# Side-chain replacements in a nanobody designed against a PucR family regulator

The target is a PucR family transcriptional regulator from Actinomycetes.

Target sequence: MSPSKDLLRTAEVFLDAGGVASIAAAHLHVHRTTLYYRLSRITETTGLDLQDGLDRLTLHLAIKAAKVCGYL

Starting nanobody, numbered sequentially along the chain: QVQLQESGGGLVQPGGSLRLSCIASGRTLSIDIVGWFRQVPGKERTFVSGIKWSDGSTYYVNSVKGRFTISRDRAKNTVYLQMNSLKPEDTAVYYCAADLSDVDSEYWGQGTQVTVSS

In silico complex, binder last:
């Protein structure tokens, strides 16, 4: 799986968990330091701040839409 | 096992500066990522800044970019957080955390209080 798909899965799990890092990290089987490292890569790529509620919504909707349309 | 010890917290006026230190001891050769987190009462710890040990790449939450600088001294197994232009919203207990490449456990320090108040 490409690194971009791993990062998008990480973002989706984090967002599905309502931005609760402990829940997302447990689901992904990573530590919070690794989780936030991956999320920082997503922030760099997208320009979206995953600690901002509207940016979370933007990315969350984009991921779900991409999955429905078959791009993921 | 890795033990982490933070220091450098205190009371400072808005616009002031503090430098936090996180000294790692024990099995430090496997350190992969070190991060700073902060916590206000009643809320979960939130990410502030991190550094990848192997290449020194750094990353920050947007609210601290340009004001905080994370750095490391590999010889001393120490990570620093230089906090400039401090604001009242930076008031929190600051924790360092380490992720090691070869073990399944998260390691946390005891925390150091930073209070920004006039």
């Amino acid at each position: 799986m490409s690194p971009s798909k791993d990062l998008l899965r990480t973002a989706e799990v984090f967002l599905d968990a309502g931005g609760v890092a402990s829940i997302a990290a447990a689901h992904l089987h990573v530590h919070r330091t690794t989780l936030y490292y991956r999320l920082s890569r997503i922030t760099e790529t997208t320009g979206l701040d995953l600690q901002d509620g509207l940016d979370r919504l933007t990315l969350h909707l984009a991921i779900k839409a991409a999955k429905v349309c078959g791009y993921l | 096992q890795v033990q982490l010890q933070e220091s450098g917290g205190g009371l400072v006026q808005p616009g002031g500066s503090l430098r936090l230190s996180c000294i790692a001891s024990g099995r430090t050769l496997s350190i992969d990522i070190v991060g700073w987190f902060r916590q206000v009462p009643g809320k979960e710890r939130t990410f502030v800044s991190g550094i990848k040990w192997s290449d020194g790449s750094t990353y920050y939450v947007n609210s601290v970019k340009g004001r905080f600088t994370i750095s490391r001294d590999r010889a001393k197994n120490t990570v620093y957080l230089q906090m400039n232009s401090l604001k009242p919203e930076d008031t929190a207990v600051y924790y360092c955390a380490a992720d090691l490449s070869d073990v399944d456990s998260e390691y946390w320090g005891q925390g150091t209080q930073v209070t920004v108040s006039s």

All structures and outcomes here come from computed predictions, not from measurements.

## 1. Positions 33 and 57

The first variant changes binder isoleucine 33 to leucine and serine 57 to tyrosine. Ile33, in CDR1, rests against target Thr33 and Tyr37, while Ser57, in CDR2, has no lasting partner. The predicted call: far better.

Leu33 additionally reaches target Thr34. Tyr57 lies along target Tyr37, Ser40, Arg41 and Glu44, hydrogen-bonding to Ser40 and Glu44. The backbones of binder Arg45 and Tyr60 gain bonds to target Arg32 and Gln51, respectively. Covering more of the helix probably helps, although neither replacement is isolated. Both enter the working design.

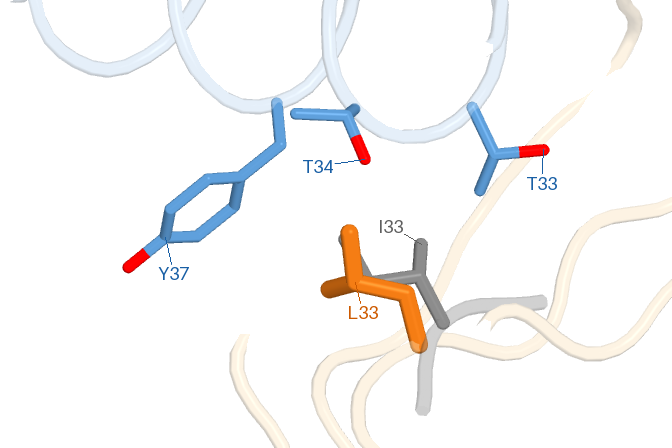
Isoleucine 33 to leucine, with the old side chain gray, the new one orange, and target Thr33, Thr34 and Tyr37 blue. Here and below, any dashes link polar atoms that lie close in one sampled model; the text follows the consensus of the predictions, so the two can differ.

## 2. Positions 33 and 99

The replacements are leucine 33 to glutamine and, in CDR3, aspartate 99 to serine. Leu33 contacts target Thr33, Thr34 and Tyr37; Asp99 meets target His31 and hydrogen-bonds to Thr34. According to the model, the pair likely diminishes binding greatly.

Gln33 bonds to target Thr34 and Ser99 to target Thr33, but binder Tyr57 loses target Ser40. New polar contacts apparently compensate poorly for leucine's nonpolar fit.

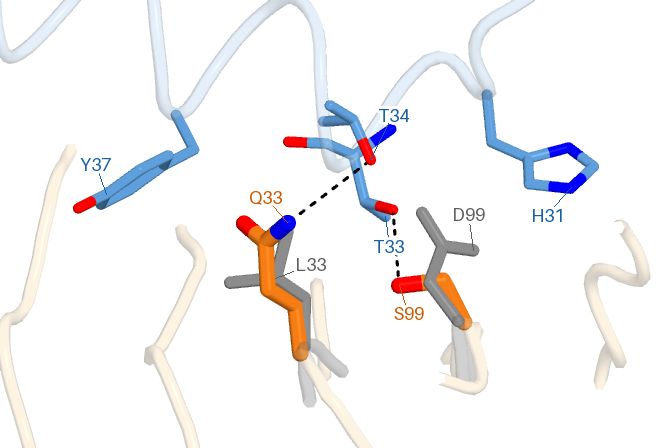
Leucine 33 to glutamine and aspartate 99 to serine, with target His31, Thr33, Thr34 and Tyr37.

## 3. Positions 34, 57 and 105

This variant changes valine 34 to asparagine, tyrosine 57 to tryptophan and serine 105 to tyrosine. Val34 grazes target Thr33, Ser105 grazes target His31, and Tyr57 bonds to target Ser40 and Glu44. Relative to the working design, predicted association weakens sharply.

Trp57 covers the same residues without either hydrogen bond, and the other two positions stay peripheral. The missing hydroxyl may matter, as may disturbance of CDR1 by Asn34.

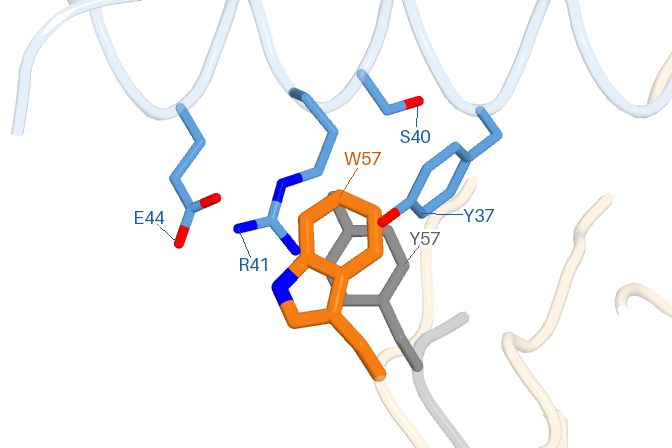
Tyrosine 57 to tryptophan, with target Tyr37, Ser40, Arg41 and Glu44.

## 4. Positions 59 and 106

Tyrosine 59 to isoleucine, in CDR2, accompanies glutamate 106 to leucine, in CDR3. Tyr59 lies against target Tyr36, Tyr37 and Ser40 and bonds to the Thr33 backbone; Glu106 touches target His31 and bonds to Thr33. The modelled variant looks like a much worse binder than the working design.

No reliable binding arrangement emerges, so contacts cannot explain the loss.

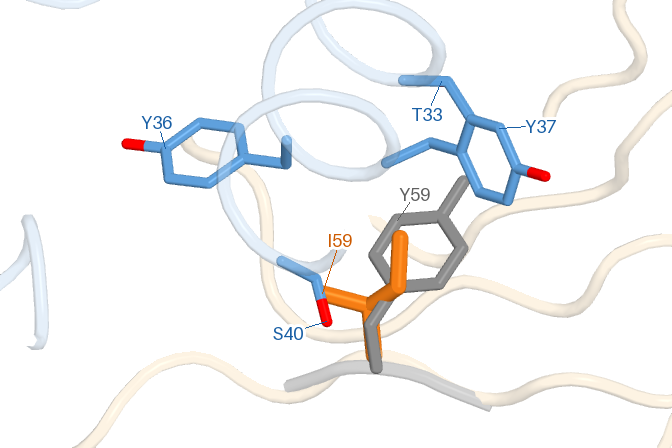
Tyrosine 59 to isoleucine, overlaid on the earlier design's pose, with target Thr33, Tyr36, Tyr37 and Ser40.

## 5. Positions 33, 57 and 105

Leucine 33 to isoleucine and tyrosine 57 to serine restore the starting residues, alongside serine 105 to alanine. Leu33 and Tyr57 span the target helix from Thr33 to Glu44, whereas Ser105 only brushes target His31. In the prediction, this looks like a large step backward.

The binder's placement is uncertain. The result fits the value of Leu33 and Tyr57 together, though Ala105 may contribute.

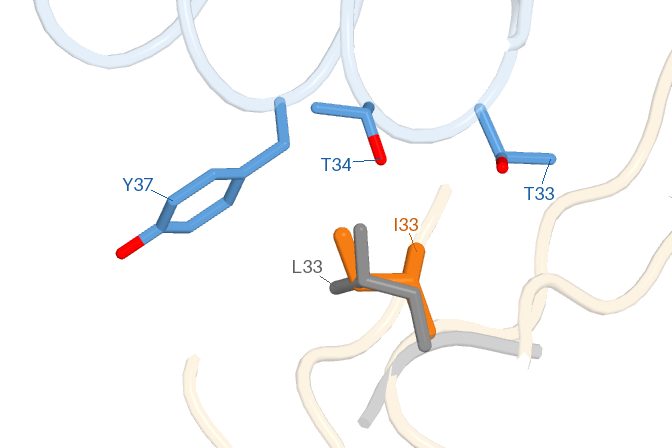
Leucine 33 to isoleucine, with target Thr33, Thr34 and Tyr37.

## 6. Positions 59 and 99

This variant combines tyrosine 59 to phenylalanine with aspartate 99 to serine. The old residues hydrogen-bond to the target's Thr33 backbone and Thr34, respectively. The computed call: about the same.

Phe59 keeps the ring contacts with target Tyr36, Tyr37 and Ser40, while Ser99 scarcely reaches the target. Both hydrogen bonds therefore seem dispensable. The working design stays unchanged.

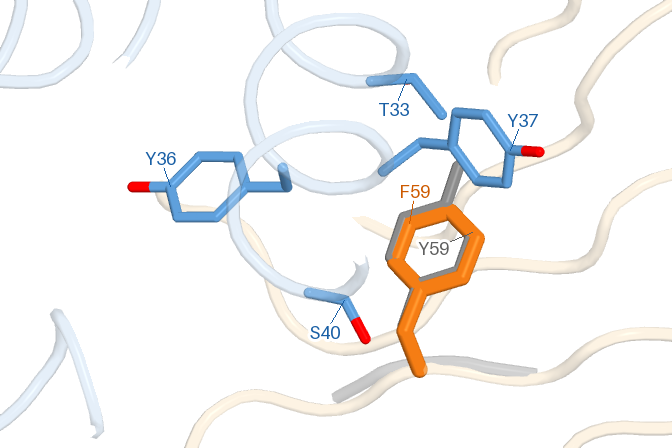
Tyrosine 59 to phenylalanine, with target Thr33, Tyr36, Tyr37 and Ser40.

## 7. Positions 59 and 106

Tyrosine 59 to isoleucine now comes with glutamate 106 to threonine. Both old residues bond to target Thr33, and the ring adjoins target Tyr36 and Tyr37. The model suggests that binding is likely much diminished.

Ile59 retains the ring's neighbours and Thr106 bonds to target His31, but binder Tyr57 loses its bond to target Ser40. A branched aliphatic chain may fit the target's tyrosines less well than a flat ring.

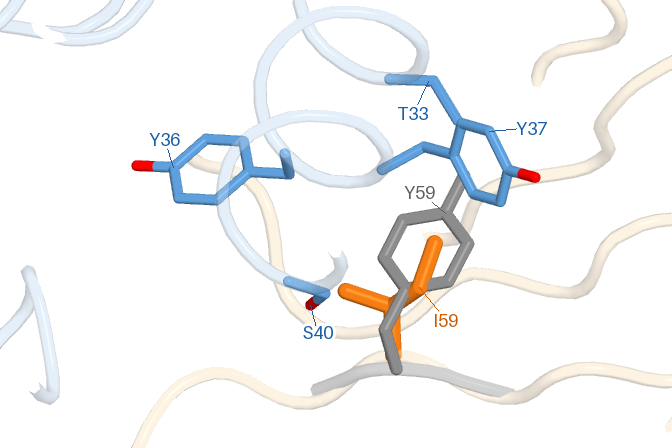
Tyrosine 59 to isoleucine, with target Thr33, Tyr36, Tyr37 and Ser40.

## 8. Positions 59, 104 and 106

The replacements are tyrosine 59 to phenylalanine, aspartate 104 to glutamate and glutamate 106 to glutamine. Tyr59 and Glu106 bond to target Thr33, while Asp104 skims target His31. Relative to the working design, modelled association strengthens.

Phe59 fits against target Thr33, Tyr36, Tyr37 and Ser40. Gln106 and the Glu104 backbone both bond to target His31, although binder Asp99 loses its bond to target Thr34. Closer engagement of His31 plausibly helps, but no single replacement can be credited. All three carry forward.

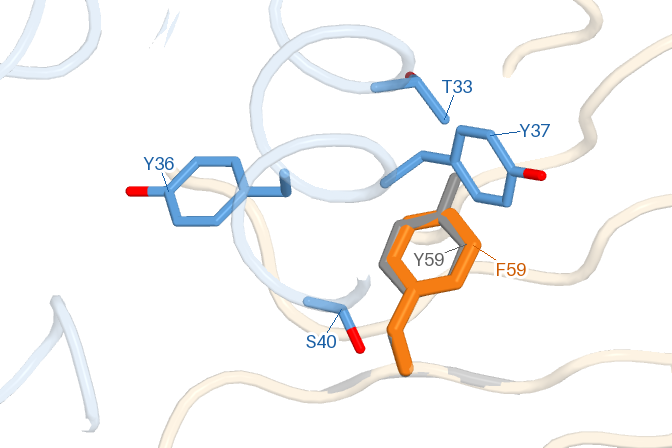
Tyrosine 59 to phenylalanine, with target Thr33, Tyr36, Tyr37 and Ser40.

## 9. Positions 33, 34 and 59

This variant changes leucine 33 to valine, valine 34 to threonine and phenylalanine 59 to leucine. Leu33 and Phe59 share target Thr33 and Tyr37; Val34 makes little contact. As modelled, it looks like a far poorer binder than the working design.

The model finds no dependable placement. Shrinking two nonpolar interface residues at once is a possible cause.

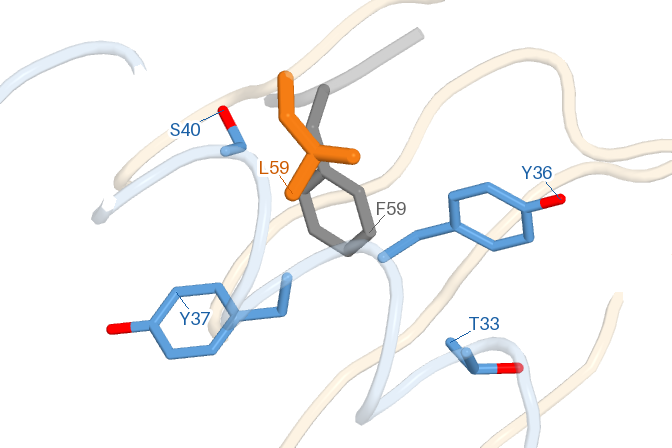
Phenylalanine 59 to leucine, with target Thr33, Tyr36, Tyr37 and Ser40.

## 10. Positions 52, 59 and 106

Lysine 52 to asparagine, in CDR2, joins two reversions: phenylalanine 59 to tyrosine and glutamine 106 to glutamate. Lys52 and Phe59 lean on target Tyr37, and Gln106 bonds to target His31. The predicted result looks like a major setback.

The earlier bonds to target Thr33 and Thr34 return, but Asn52 hardly reaches target Tyr37. Losing lysine's long chain probably adds to any cost of the reversions.

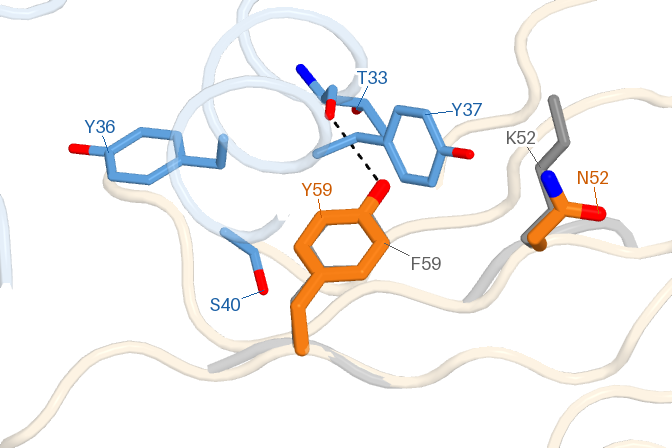
Phenylalanine 59 to tyrosine and lysine 52 to asparagine, with target Thr33, Tyr36, Tyr37 and Ser40.

## 11. Positions 52, 59 and 106

Lysine 52 to glutamate accompanies phenylalanine 59 to tyrosine and glutamine 106 to glutamate, again altering partners of target Tyr37 and His31. The predicted call: far worse.

Without a trustworthy arrangement to inspect, the effects of reversed charge, shorter reach and the reversions remain unresolved.

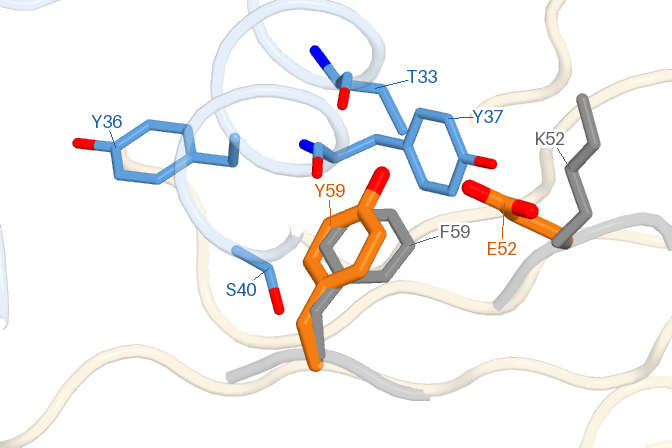
Phenylalanine 59 to tyrosine and lysine 52 to glutamate, overlaid on the earlier design's pose, with target Thr33, Tyr36, Tyr37 and Ser40.

## 12. Positions 34 and 52

The replacements are valine 34 to serine and lysine 52 to arginine. Val34 lightly touches target Thr33, and Lys52 rests on target Tyr37. By the model's account, binding likely falls steeply.

Arg52 keeps that contact and adds a hydrogen bond, but sits near the similarly charged target Arg41. Repulsion may outweigh the bond. Ser34 remains marginal to the interface, yet could unsettle its loop.

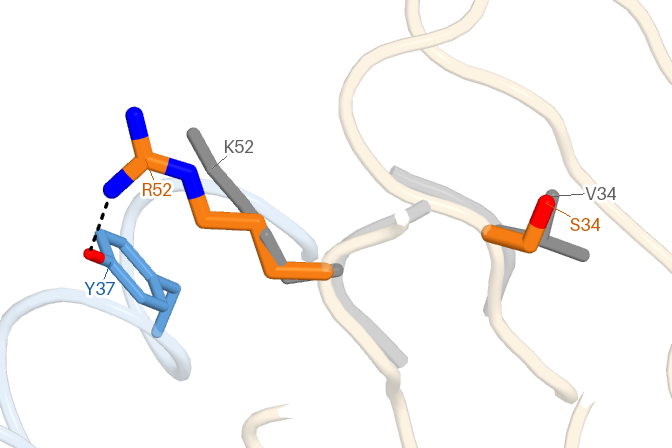
Lysine 52 to arginine and valine 34 to serine, with target Tyr37.

## 13. Positions 33, 104 and 106

This variant changes leucine 33 to threonine, glutamate 104 to arginine and glutamine 106 to aspartate. Leu33 contacts target Thr33, Thr34 and Tyr37; the other two bond to target His31. Against the working design, computed association is much weaker.

Both His31 bonds persist, but the binder's new threonine reaches only target Thr33. Reduced packing is a likely cause, with the altered CDR3 charges another possibility.

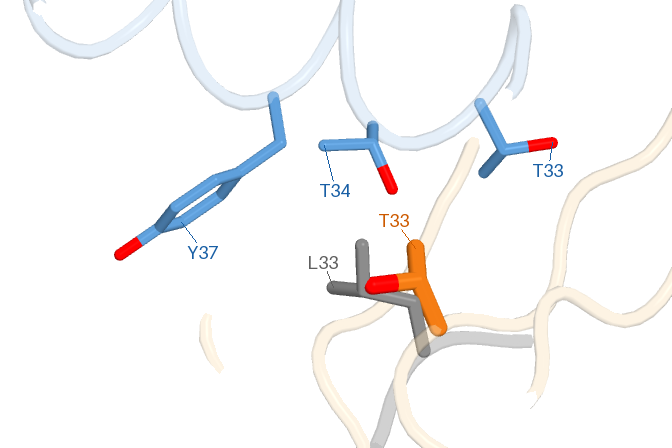
Leucine 33 to threonine, with target Thr33, Thr34 and Tyr37.

## 14. Positions 57, 59 and 106

Tyrosine 57 to serine comes with phenylalanine 59 to tyrosine and glutamine 106 to glutamate. The old rings cover the target helix from Thr33 to Glu44, and Gln106 engages target His31. In the model, this looks like a far weaker binder than the working design.

No convincing complex forms. As in variant 5, removing Tyr57 is a plausible but unisolated cause.

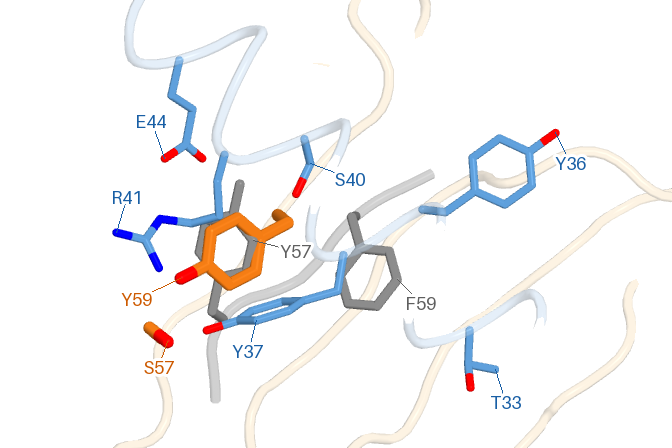
Phenylalanine 59 to tyrosine and tyrosine 57 to serine, with target Thr33, Tyr36, Tyr37, Ser40, Arg41 and Glu44.

## 15. Positions 33, 57 and 103

The replacements are leucine 33 to proline, tyrosine 57 to tryptophan and valine 103 to alanine. Leu33 and Tyr57 both touch target Tyr37, while Val103 brushes target Val30 and His31. The prediction looks like a step backward.

Pro33 misses target Tyr37, Trp57 bonds to target Ser40 but not Glu44, and Ala103 has no stable contact. Binder Gln106 also loses its hydrogen bond. New bonds from binder Asp99 to target Thr34 may soften the loss.

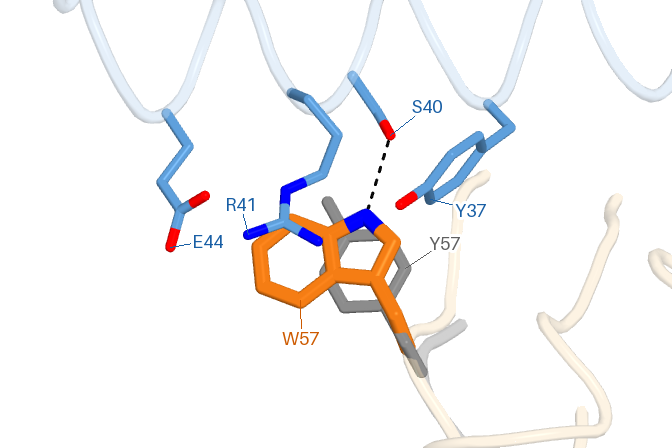
Tyrosine 57 to tryptophan, with target Tyr37, Ser40, Arg41 and Glu44.

## 16. Positions 33 and 106

Leucine 33 to valine accompanies glutamine 106 to leucine. Leu33 meets target Thr33, Thr34 and Tyr37, and Gln106 bonds to target His31. The modelled call: far worse.

Val33 touches only target Thr33, and Leu106 adjoins target His31 without a hydrogen bond. These losses apparently outweigh new bonds from binder Asp99 to both target threonines.

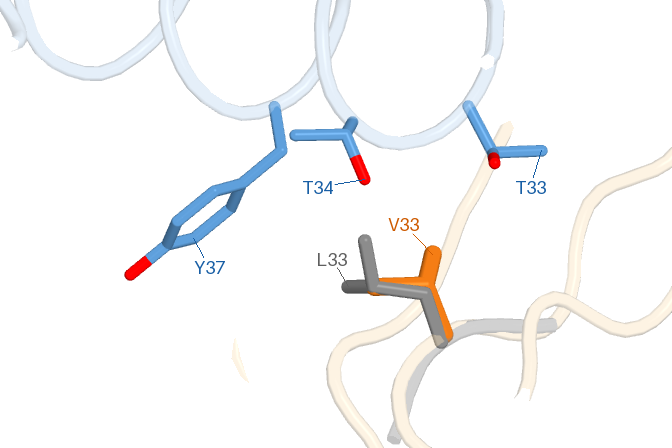
Leucine 33 to valine, with target Thr33, Thr34 and Tyr37.

## What the predictions favor

The best design is variant 8, which carries Leu33, Tyr57, Phe59, Glu104 and Gln106 and is predicted to bind far better than the start.

Final sequence: QVQLQESGGGLVQPGGSLRLSCIASGRTLSIDLVGWFRQVPGKERTFVSGIKWSDGYTFYVNSVKGRFTISRDRAKNTVYLQMNSLKPEDTAVYYCAADLSDVESQYWGQGTQVTVSS

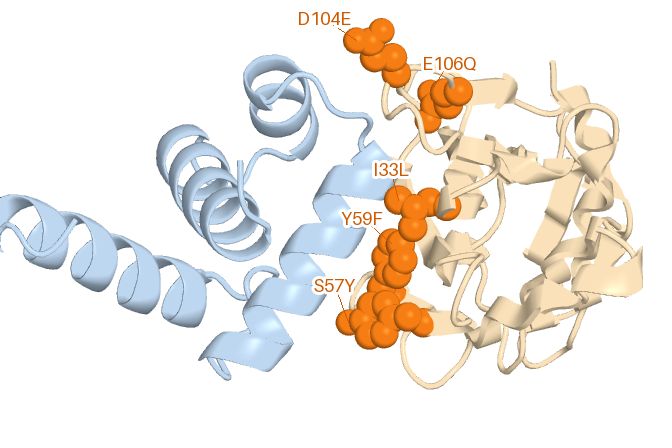
The final complex, with the target pale blue, the binder pale orange and side chains that differ from the start as orange spheres.

The predictions favor surrounding target Tyr37 and its helix with four binder side chains: a nonpolar leucine with sufficient reach at 33, lysine at 52, a hydrogen-bonding tyrosine at 57, and an aromatic ring at 59, where the hydroxyl appears optional. At target His31, they favor hydrogen bonds from a neutral glutamine at binder position 106 and from the backbone at 104. The binder's framework adds contacts with target Arg32, Tyr36, Asp49 and Gln51.

They disfavor shorter or polar residues at 33, serine or tryptophan at 57, aliphatic residues at 59 or 106, and asparagine, glutamate or arginine at 52. These preferences are inferred from combined replacements, but together they suggest that extra hydrogen bonds seldom repay lost packing against this helix.